The target is the bacterial flagellar protein FlaF.

Target sequence: MKDDLPDLSVIEEQALVLSQAAIGLDQARAGKRDPHALTTALEANVEVWVAIRALVDDPATTLQPNICDNLRRLSVFVASTTFMHGLNIPDSTLNTLININLQISEGLLEGAKRRG

Starting nanobody, numbered sequentially along the chain: EVQLVESGGGLVQPGGSLRLSCAASGFTLPLLDSIHWVRRAPGKGEELVARISLFFGYTYYADSVKGRFTISADISKNTAYLQMNSLRVEDTAVYYCAREPGLGRTPSGRIPILHWGQGTLVTVSS

Predicted starting complex, target first:
């Protein structure tokens, strides 16, 4: 559904939602790890990575095959790490998930700049 | 224990080519890391020659080597490469590969250290 905002490419949209999910994880961590807030942040992050899997599997993708493979491997790590720990997830593991999102967001935006 | 091992240096005439290798030993190169090739000529400081993002494959080259050098990586072989073509006398240096961690500090208290190899000498001379 399109609003009055400027159009973003699919890649740019995924970069934005990755950083938004990272912010949510960080706020849940810093906010005394309220179980509801943490559950919401972890679920939102997994949903972002499900969308990334769909993006890399889309035949119309402009991402190179090796990048698609790397993103698939990383999505498995995010999902398995989240499900293994649940609400007992260590702060260090939360920081890893946050850093992954921020680096992938930056790399996707860099790729968009290099093509355009 | 955890090492980067450079190889492929040697003596070559101007205009020649060499391929340097940087093999990770004792660990698997993390996909989010970057690999750097840095060179040091006698009496000079360090110059960043090339960099590659392992995850995305993005490359950077110093102006002095653009069009002549190509950095690459083969994750399946746990190795990065520097293909050096059209070599010049001023390319003479010890070449080091170095690893820039992509992820931040771990909670174990161990600080990620940029791993440097021992270097490989490239001499370009008639």
């Amino acid at each position: 559904m399109k609003d009055d905002l400027p159009d973003l490419s699919v890649i740019e949209e995924q970069a934005l939602v990755l950083s938004q999910a990272a912010i949510g994880l960080d706020q849940a961590r810093a906010g005394k790890r309220d179980p509801h807030a943490l559950t919401t942040a972890l679920e939102a992050n997994v949903e972002v990575w499900v969308a990334i899997r769909a993006l890399v599997d889309d035949p119309a993708t402009t991402l190179q095959p090796n990048i698609c493979d790397n993103l698939r491997r990383l999505s498995v790590f995010v999902a398995s790490t989240t499900f293994m720990h649940g609400l007992n997830i260590p702060d260090s593991t939360l920081n890893t998930l946050i850093n992954i999102n921020l680096q992938i967001s930056e790399g996707l935006l860099e790729g968009a700049k290099r093509r355009g | 224990e955890v090492q980067l091992v450079e190889s492929g240096g040697g003596l070559v005439q101007p205009g020649g080519s060499l391929r340097l290798s940087c093999a990770a030993s004792g660990f698997t190169l993390p996909l989010l890391d970057s690999i750097h090739w840095v060179r040091r000529a006698p009496g000079k400081g360090e110059e960043l020659v090339a960099r590659i993002s392992l995850f995305f494959g993005y490359t950077y080259y110093a102006d002095s080597v653009k069009g002549r050098f190509t950095i690459s990586a083969d994750i399946s072989k746990n190795t990065a490469y520097l293909q050096m073509n059209s070599l010049r006398v001023e390319d003479t240096a010890v070449y080091y590969c170095a690893r820039e961690p992509g992820l931040g500090r771990t909670p174990s208290g161990r600080i990620p250290i940029l791993h440097w190899g021992q270097g490989t000498l490239v001499t370009v001379s008639s």

Every structure and effect on binding here is a computer prediction, not a measurement.

## Mutant 1

The starting nanobody has no reliable pose on FlaF, so its contacts are unknown. How does it fare with the replacements L54Y and Y58N in CDR2 and P107S in CDR3?

Prediction: It fares worse. The mutant has no reliable pose either, so contacts cannot explain the decline. The starting design remains the incumbent, the best so far and the basis of the next mutant.

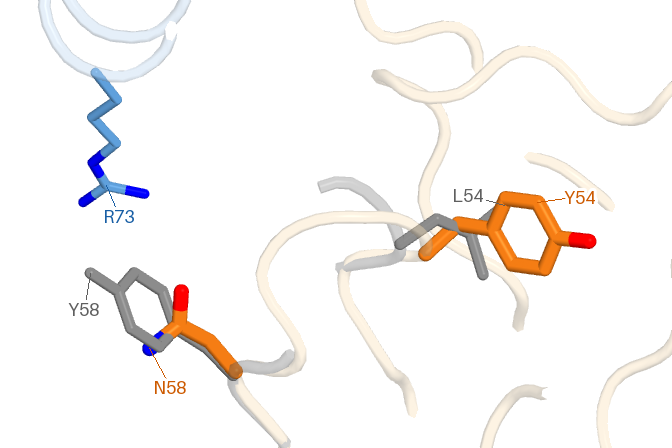
Y58N and L54Y near target R73, with the old binder laid onto the new pose, old side chains gray, new ones orange and target residues blue. Each close-up shows one of several predicted models, with close polar atoms joined by dashes; the text follows the consensus of the predictions, so the two can differ.

## Mutant 2

Is binding enhanced by giving the incumbent Y58Q in CDR2, with G102S and P107H in CDR3?

Prediction: No, computed binding is diminished. All three new side chains can form hydrogen bonds, but the binder's placement stays too uncertain to identify any partners.

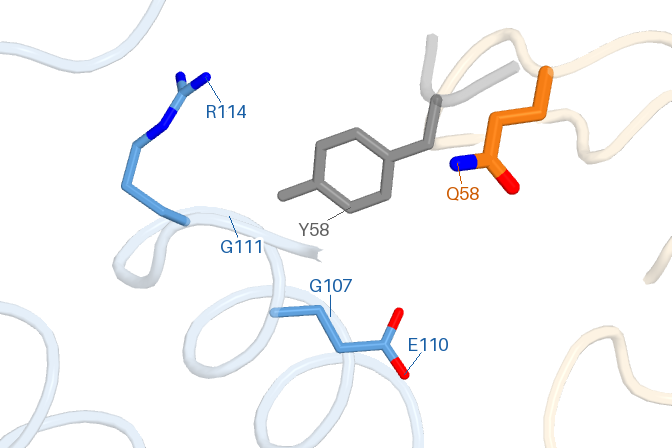
Y58Q beside target G107, E110, G111 and R114.

## Mutant 3

F56Y adds a hydroxyl in CDR2, and G102Y puts a large ring in CDR3. Is the pair affinity-enhancing, affinity-reducing or affinity-neutral?

Prediction: It is expected to reduce affinity. No trustworthy pose emerges to suggest why.

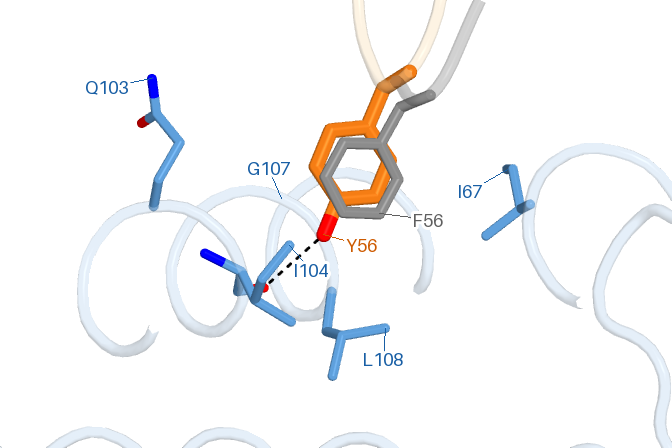
F56Y among target I67, Q103, I104, G107 and L108.

## Mutant 4

How do two modest CDR3 replacements, G102A and L103I, fare against the incumbent?

Prediction: They fare worse. Both tend to restrict a loop's backbone, but without a dependable pose the cause is unknown.

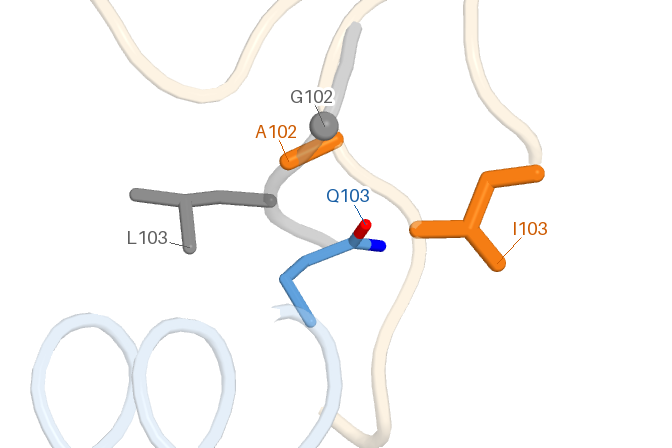
L103I and G102A near target Q103, with the old binder laid onto the new pose.

## Mutant 5

S53D adds a negative charge to CDR2, while R105Y and P107V remove a positive charge and a proline from CDR3. Is binding enhanced?

Prediction: Yes, modelled binding is enhanced, and this mutant becomes the incumbent. The binder now has a credible pose, although none of the new residues touches FlaF consistently. The benefit may come through loop shape or charge, and no single replacement can be credited.

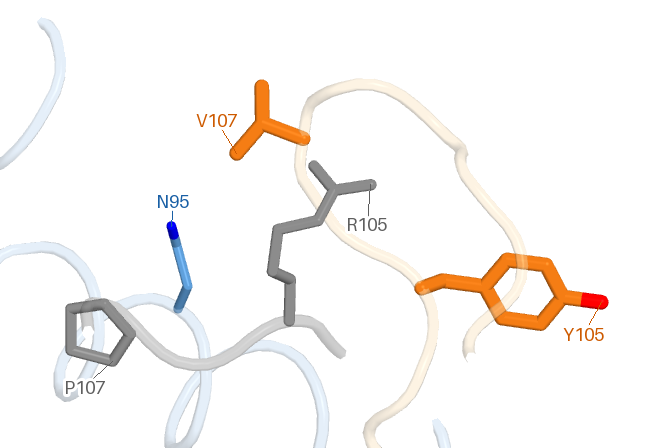
R105Y and P107V near target N95, with the old binder laid onto the new pose.

## Mutant 6

Binder L32 in CDR1 rests against target I100 and Q103, and its backbone hydrogen-bonds to the latter. P30 in CDR1 and I52 in CDR2 make no lasting contact. How should P30S, L32M and I52L together be categorised?

Prediction: Affinity-enhancing, as computed, and all three are carried forward. M32 keeps the old contacts and also reaches target L74 and I104, while S30 and L52 stay off the interface. Elsewhere, binder Y105 now lies against target L102 and Q103 and hydrogen-bonds to E106. The longer, flexible methionine may suit this hydrophobic patch, though it is not tested alone.

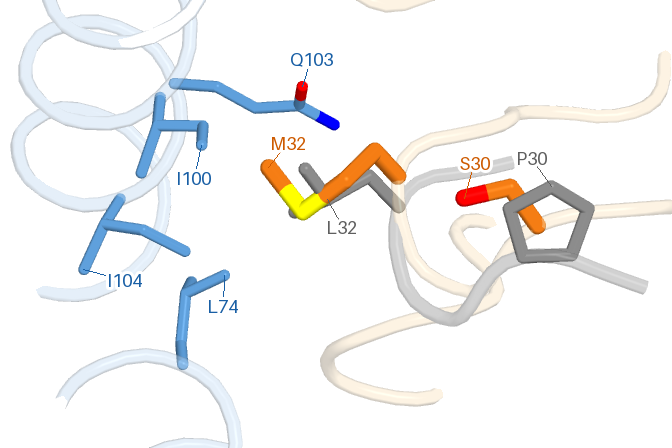
L32M and P30S with target L74, I100, Q103 and I104.

## Mutant 7

In CDR3, G102 grazes target N99 and Q103, and binder L103 just brushes N99. How does a mutant with G102T and L103Y fare?

Prediction: It fares better and becomes the incumbent. T102 sits against target N99 and hydrogen-bonds to Q103, whereas binder Y103 still only skims N99. Binder Y105 loses its hydrogen bond to target E106. Threonine's small polar side chain plausibly suits the neighbouring target amides, but the tyrosine may also contribute.

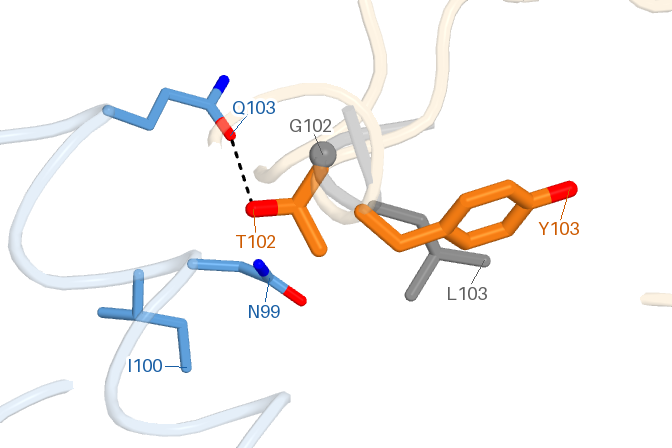
G102T and L103Y with target N99, I100 and Q103.

## Mutant 8

Binder F56 nestles among target I67, I104, G107 and L108, while binder Y103 grazes N99. Do F56W and Y103R enhance binding?

Prediction: No, predicted binding is greatly diminished. W56 meets the same residues, but R103 has no stable contact. Binder M32 loses target I104, and binder T102 loses its contact with N99 and its bond to Q103. Either the bulkier ring or the new charge could be unsettling the other loops.

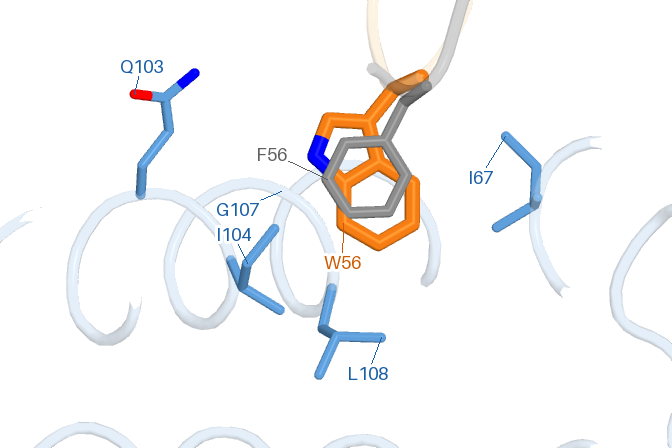
F56W among target I67, Q103, I104, G107 and L108.

## Mutant 9

T59 in CDR2 hydrogen-bonds through its backbone to target R114, and binder Y103 lightly touches N99. Which affinity category fits T59D with Y103R?

Prediction: Strongly affinity-reducing, in the model. Despite its opposite charge, D59 only brushes R114, and binder R103 has no steady partner. Target N99 loses its close contact with binder T102 and its hydrogen bond to the Y105 backbone. Both Y103R mutants disturb T102, which casts suspicion on the arginine without isolating it.

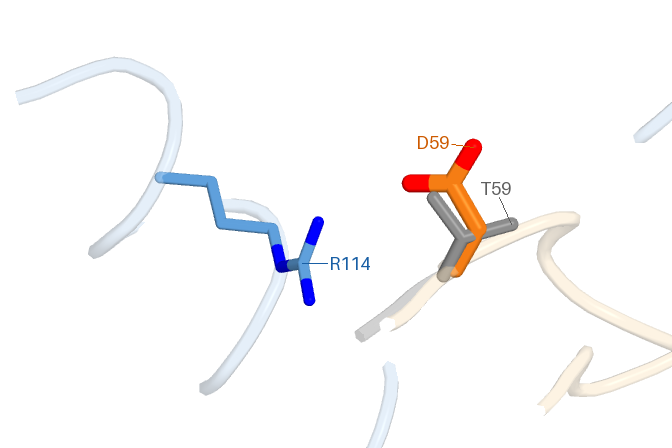
T59D beside target R114.

## Mutant 10

Binder F55 lies against target N70, L71, L74 and I104, with its backbone hydrogen-bonded to N70. Its neighbour F56 covers target I67, I104, G107 and L108. How does the F55Y and F56Y mutant fare?

Prediction: It fares far worse, and the binder can no longer be placed reliably. The added hydroxyls are probably costly to bury against this largely nonpolar surface.

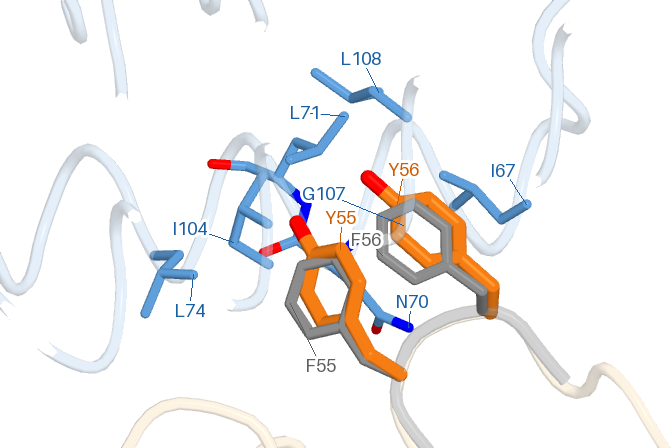
F55Y and F56Y laid onto the earlier design's pose, with target I67, N70, L71, L74, I104, G107 and L108.

## Mutant 11

Binder F55 and F56 cover the patch around target I104. Binder Y105 leans on target N99, L102 and Q103, with its backbone bonded to N99. Is binding enhanced by F55L, F56R and Y105D?

Prediction: No, binding is expected to fall sharply. No convincing pose remains. Stripping out aromatic rings and introducing charges where they lay probably undermines the hydrophobic fit, though the individual effects cannot be separated.

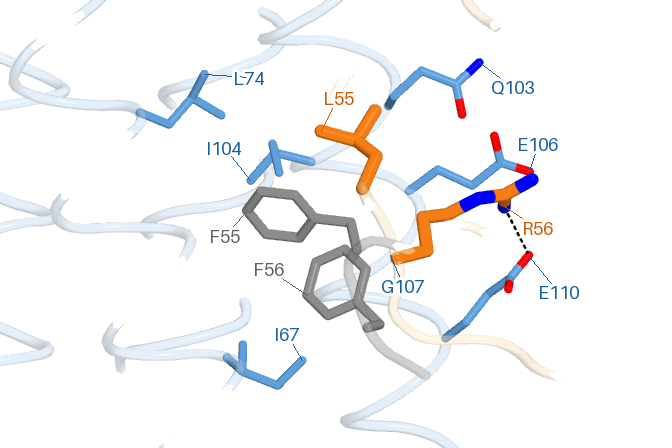
F56R and F55L with target I67, L74, Q103, I104, E106, G107 and E110.

## Mutant 12

In CDR1, L31 touches target N70, and M32 spans target L74, I100, Q103 and I104. Binder Y103 skims N99. How should L31W, M32V and Y103L be classed?

Prediction: Strongly affinity-reducing by computation, with no dependable pose. Tryptophan may crowd position 31, and valine may be too short at 32. Leucine at 103 is compatible with a pose in earlier incumbents, making the CDR1 replacements the likelier cause.

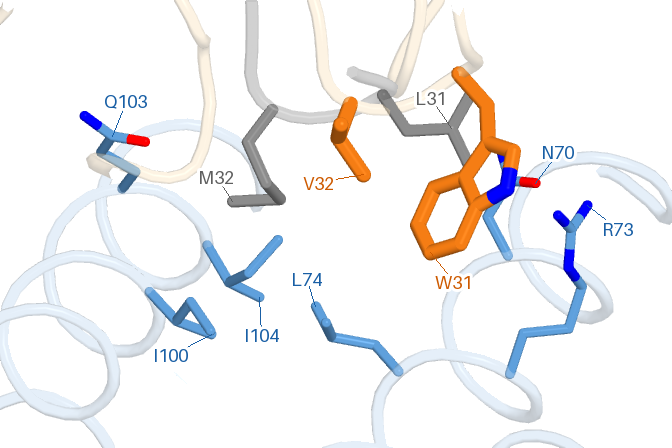
M32V and L31W with target N70, R73, L74, I100, Q103 and I104.

## Mutant 13

Binder M32 and F55 both contact target L74 and I104, while binder Y103 lies at the rim by N99. How do M32L, F55L and Y103D fare together?

Prediction: They fare much worse, and the pose becomes uncertain. The leucines may leave the shared hydrophobic patch underfilled. Since an earlier incumbent holds a pose with L32, that reversal seems unlikely to be the whole explanation, and the new negative charge may also matter.

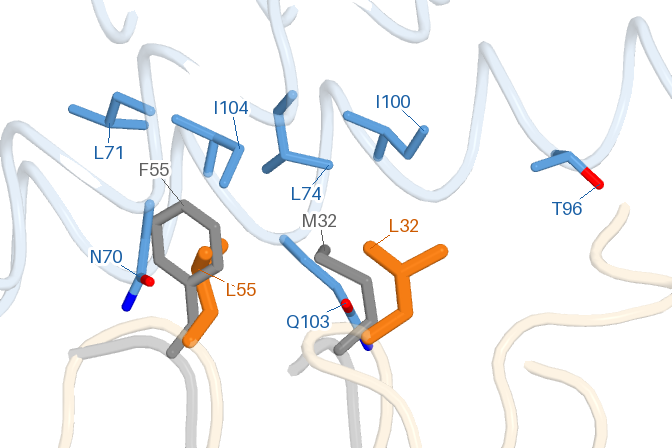
F55L and M32L with target N70, L71, L74, T96, I100, Q103 and I104.

## Mutant 14

In CDR3, Y105 rests on target N99, L102 and Q103, while binder Y103 and T106 brush N99 and L102 respectively. Do Y103E, Y105T and T106I enhance binding?

Prediction: No, modelled binding is much weaker. E103 only grazes target T96 and N99, T105 just reaches N99, and I106 makes no lasting contact. Binder T102 gains a backbone hydrogen bond to N99, but binder V107 leaves target I23 and D26, and binder R110 loses its salt bridge to E106. The ring at 105 may help hold this stretch of loop against FlaF.

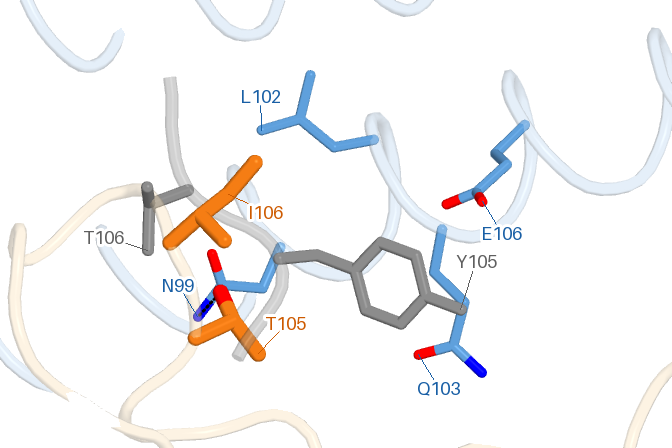
Y105T and T106I with target N99, L102, Q103 and E106.

## Mutant 15

Binder F56 contacts target I67, I104, G107 and L108. Binder Y58 lies along target G107, E110, G111 and R114, hydrogen-bonding to the backbone of those glycines. What is the affinity category of F56Y with Y58F?

Prediction: The pair is expected to reduce affinity greatly. Y56 bonds to the backbone of target I104 but loses L108. F58 keeps its neighbours but lacks the hydroxyl to bond with the glycines. Binder Y105 regains its bond to target E106. A hydroxyl seems useful at 58 and unwelcome at 56, although either replacement could dominate.

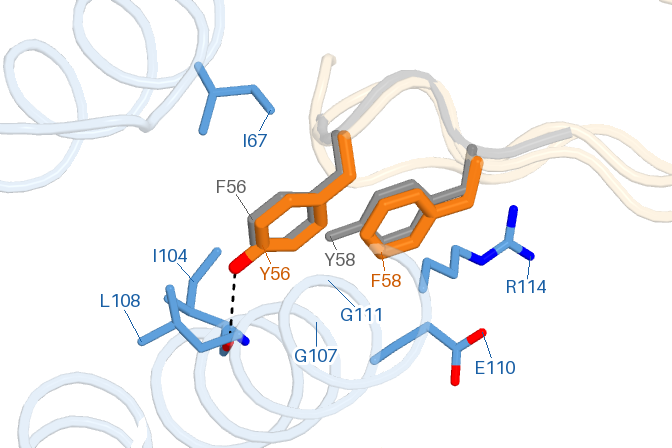
F56Y and Y58F with target I67, I104, G107, L108, E110, G111 and R114.

## Mutant 16

Binder L31 touches target N70, binder Y58 covers G107 and G111, and binder T102 engages N99 and Q103. How does the mutant with L31E, Y58N and T102L fare?

Prediction: It fares far worse and has no reliable pose. Asparagine probably cannot cover the helix as tyrosine does, leucine has no hydroxyl to offer Q103, and glutamate puts a charge in place of a nonpolar contact. Any of these could contribute.

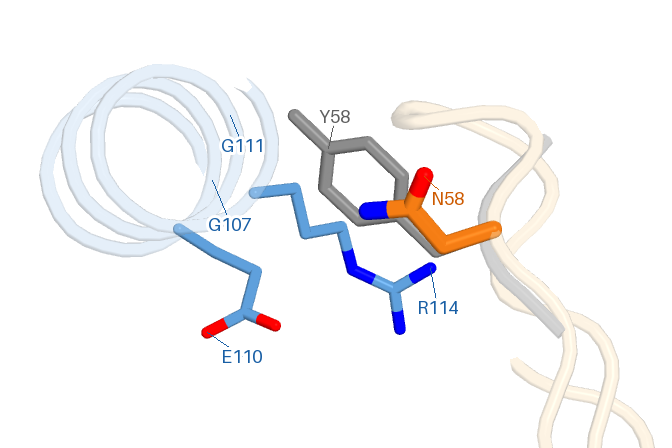
Y58N laid onto the earlier design's pose, with target G107, E110, G111 and R114.

## Which design comes out best?

Mutant 7 does, with a confidently modelled interface and far better predicted binding than the start. It carries P30S, L32M, I52L, S53D, G102T, L103Y, R105Y and P107V.

Final sequence: EVQLVESGGGLVQPGGSLRLSCAASGFTLSLMDSIHWVRRAPGKGEELVARLDLFFGYTYYADSVKGRFTISADISKNTAYLQMNSLRVEDTAVYYCAREPTYGYTVSGRIPILHWGQGTLVTVSS

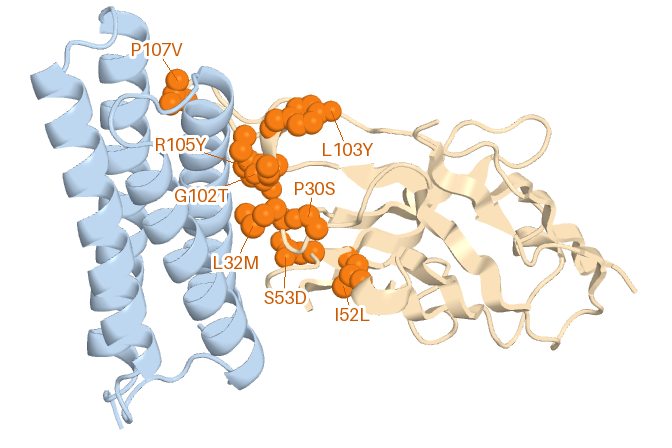
The final complex, with FlaF pale blue, the binder pale orange and side chains that differ from the start as orange spheres.

## What does FlaF want from a binder?

Every mutant combines replacements, so preferences at single positions are inferences. The predictions favor nonpolar cover for the helical surface formed by target I67, L71, L74, I100, I104 and L108: a long, flexible methionine at binder position 32 and phenylalanines at 55 and 56. Binder L31 sits alongside, against target N70.

Around that core, they favor tyrosine at binder position 58, whose ring and hydroxyl can approach the backbone at target G107 and G111, and threonine at 59, whose backbone bonds to target R114. In CDR3 they favor a small hydrogen-bonding residue at 102 and an aromatic ring at 105, both facing target N99 and Q103. Binder V107 extends the interface to target I23 and D26, and binder R110 pairs with target E106.

The predictions argue against hydroxyls, charges or size changes at binder positions 55 and 56, a short side chain at 32, and loss of the tyrosines at 58 and 105. Charge at 103 also deserves caution, since every mutant carrying one there fares far worse even though that position scarcely meets FlaF.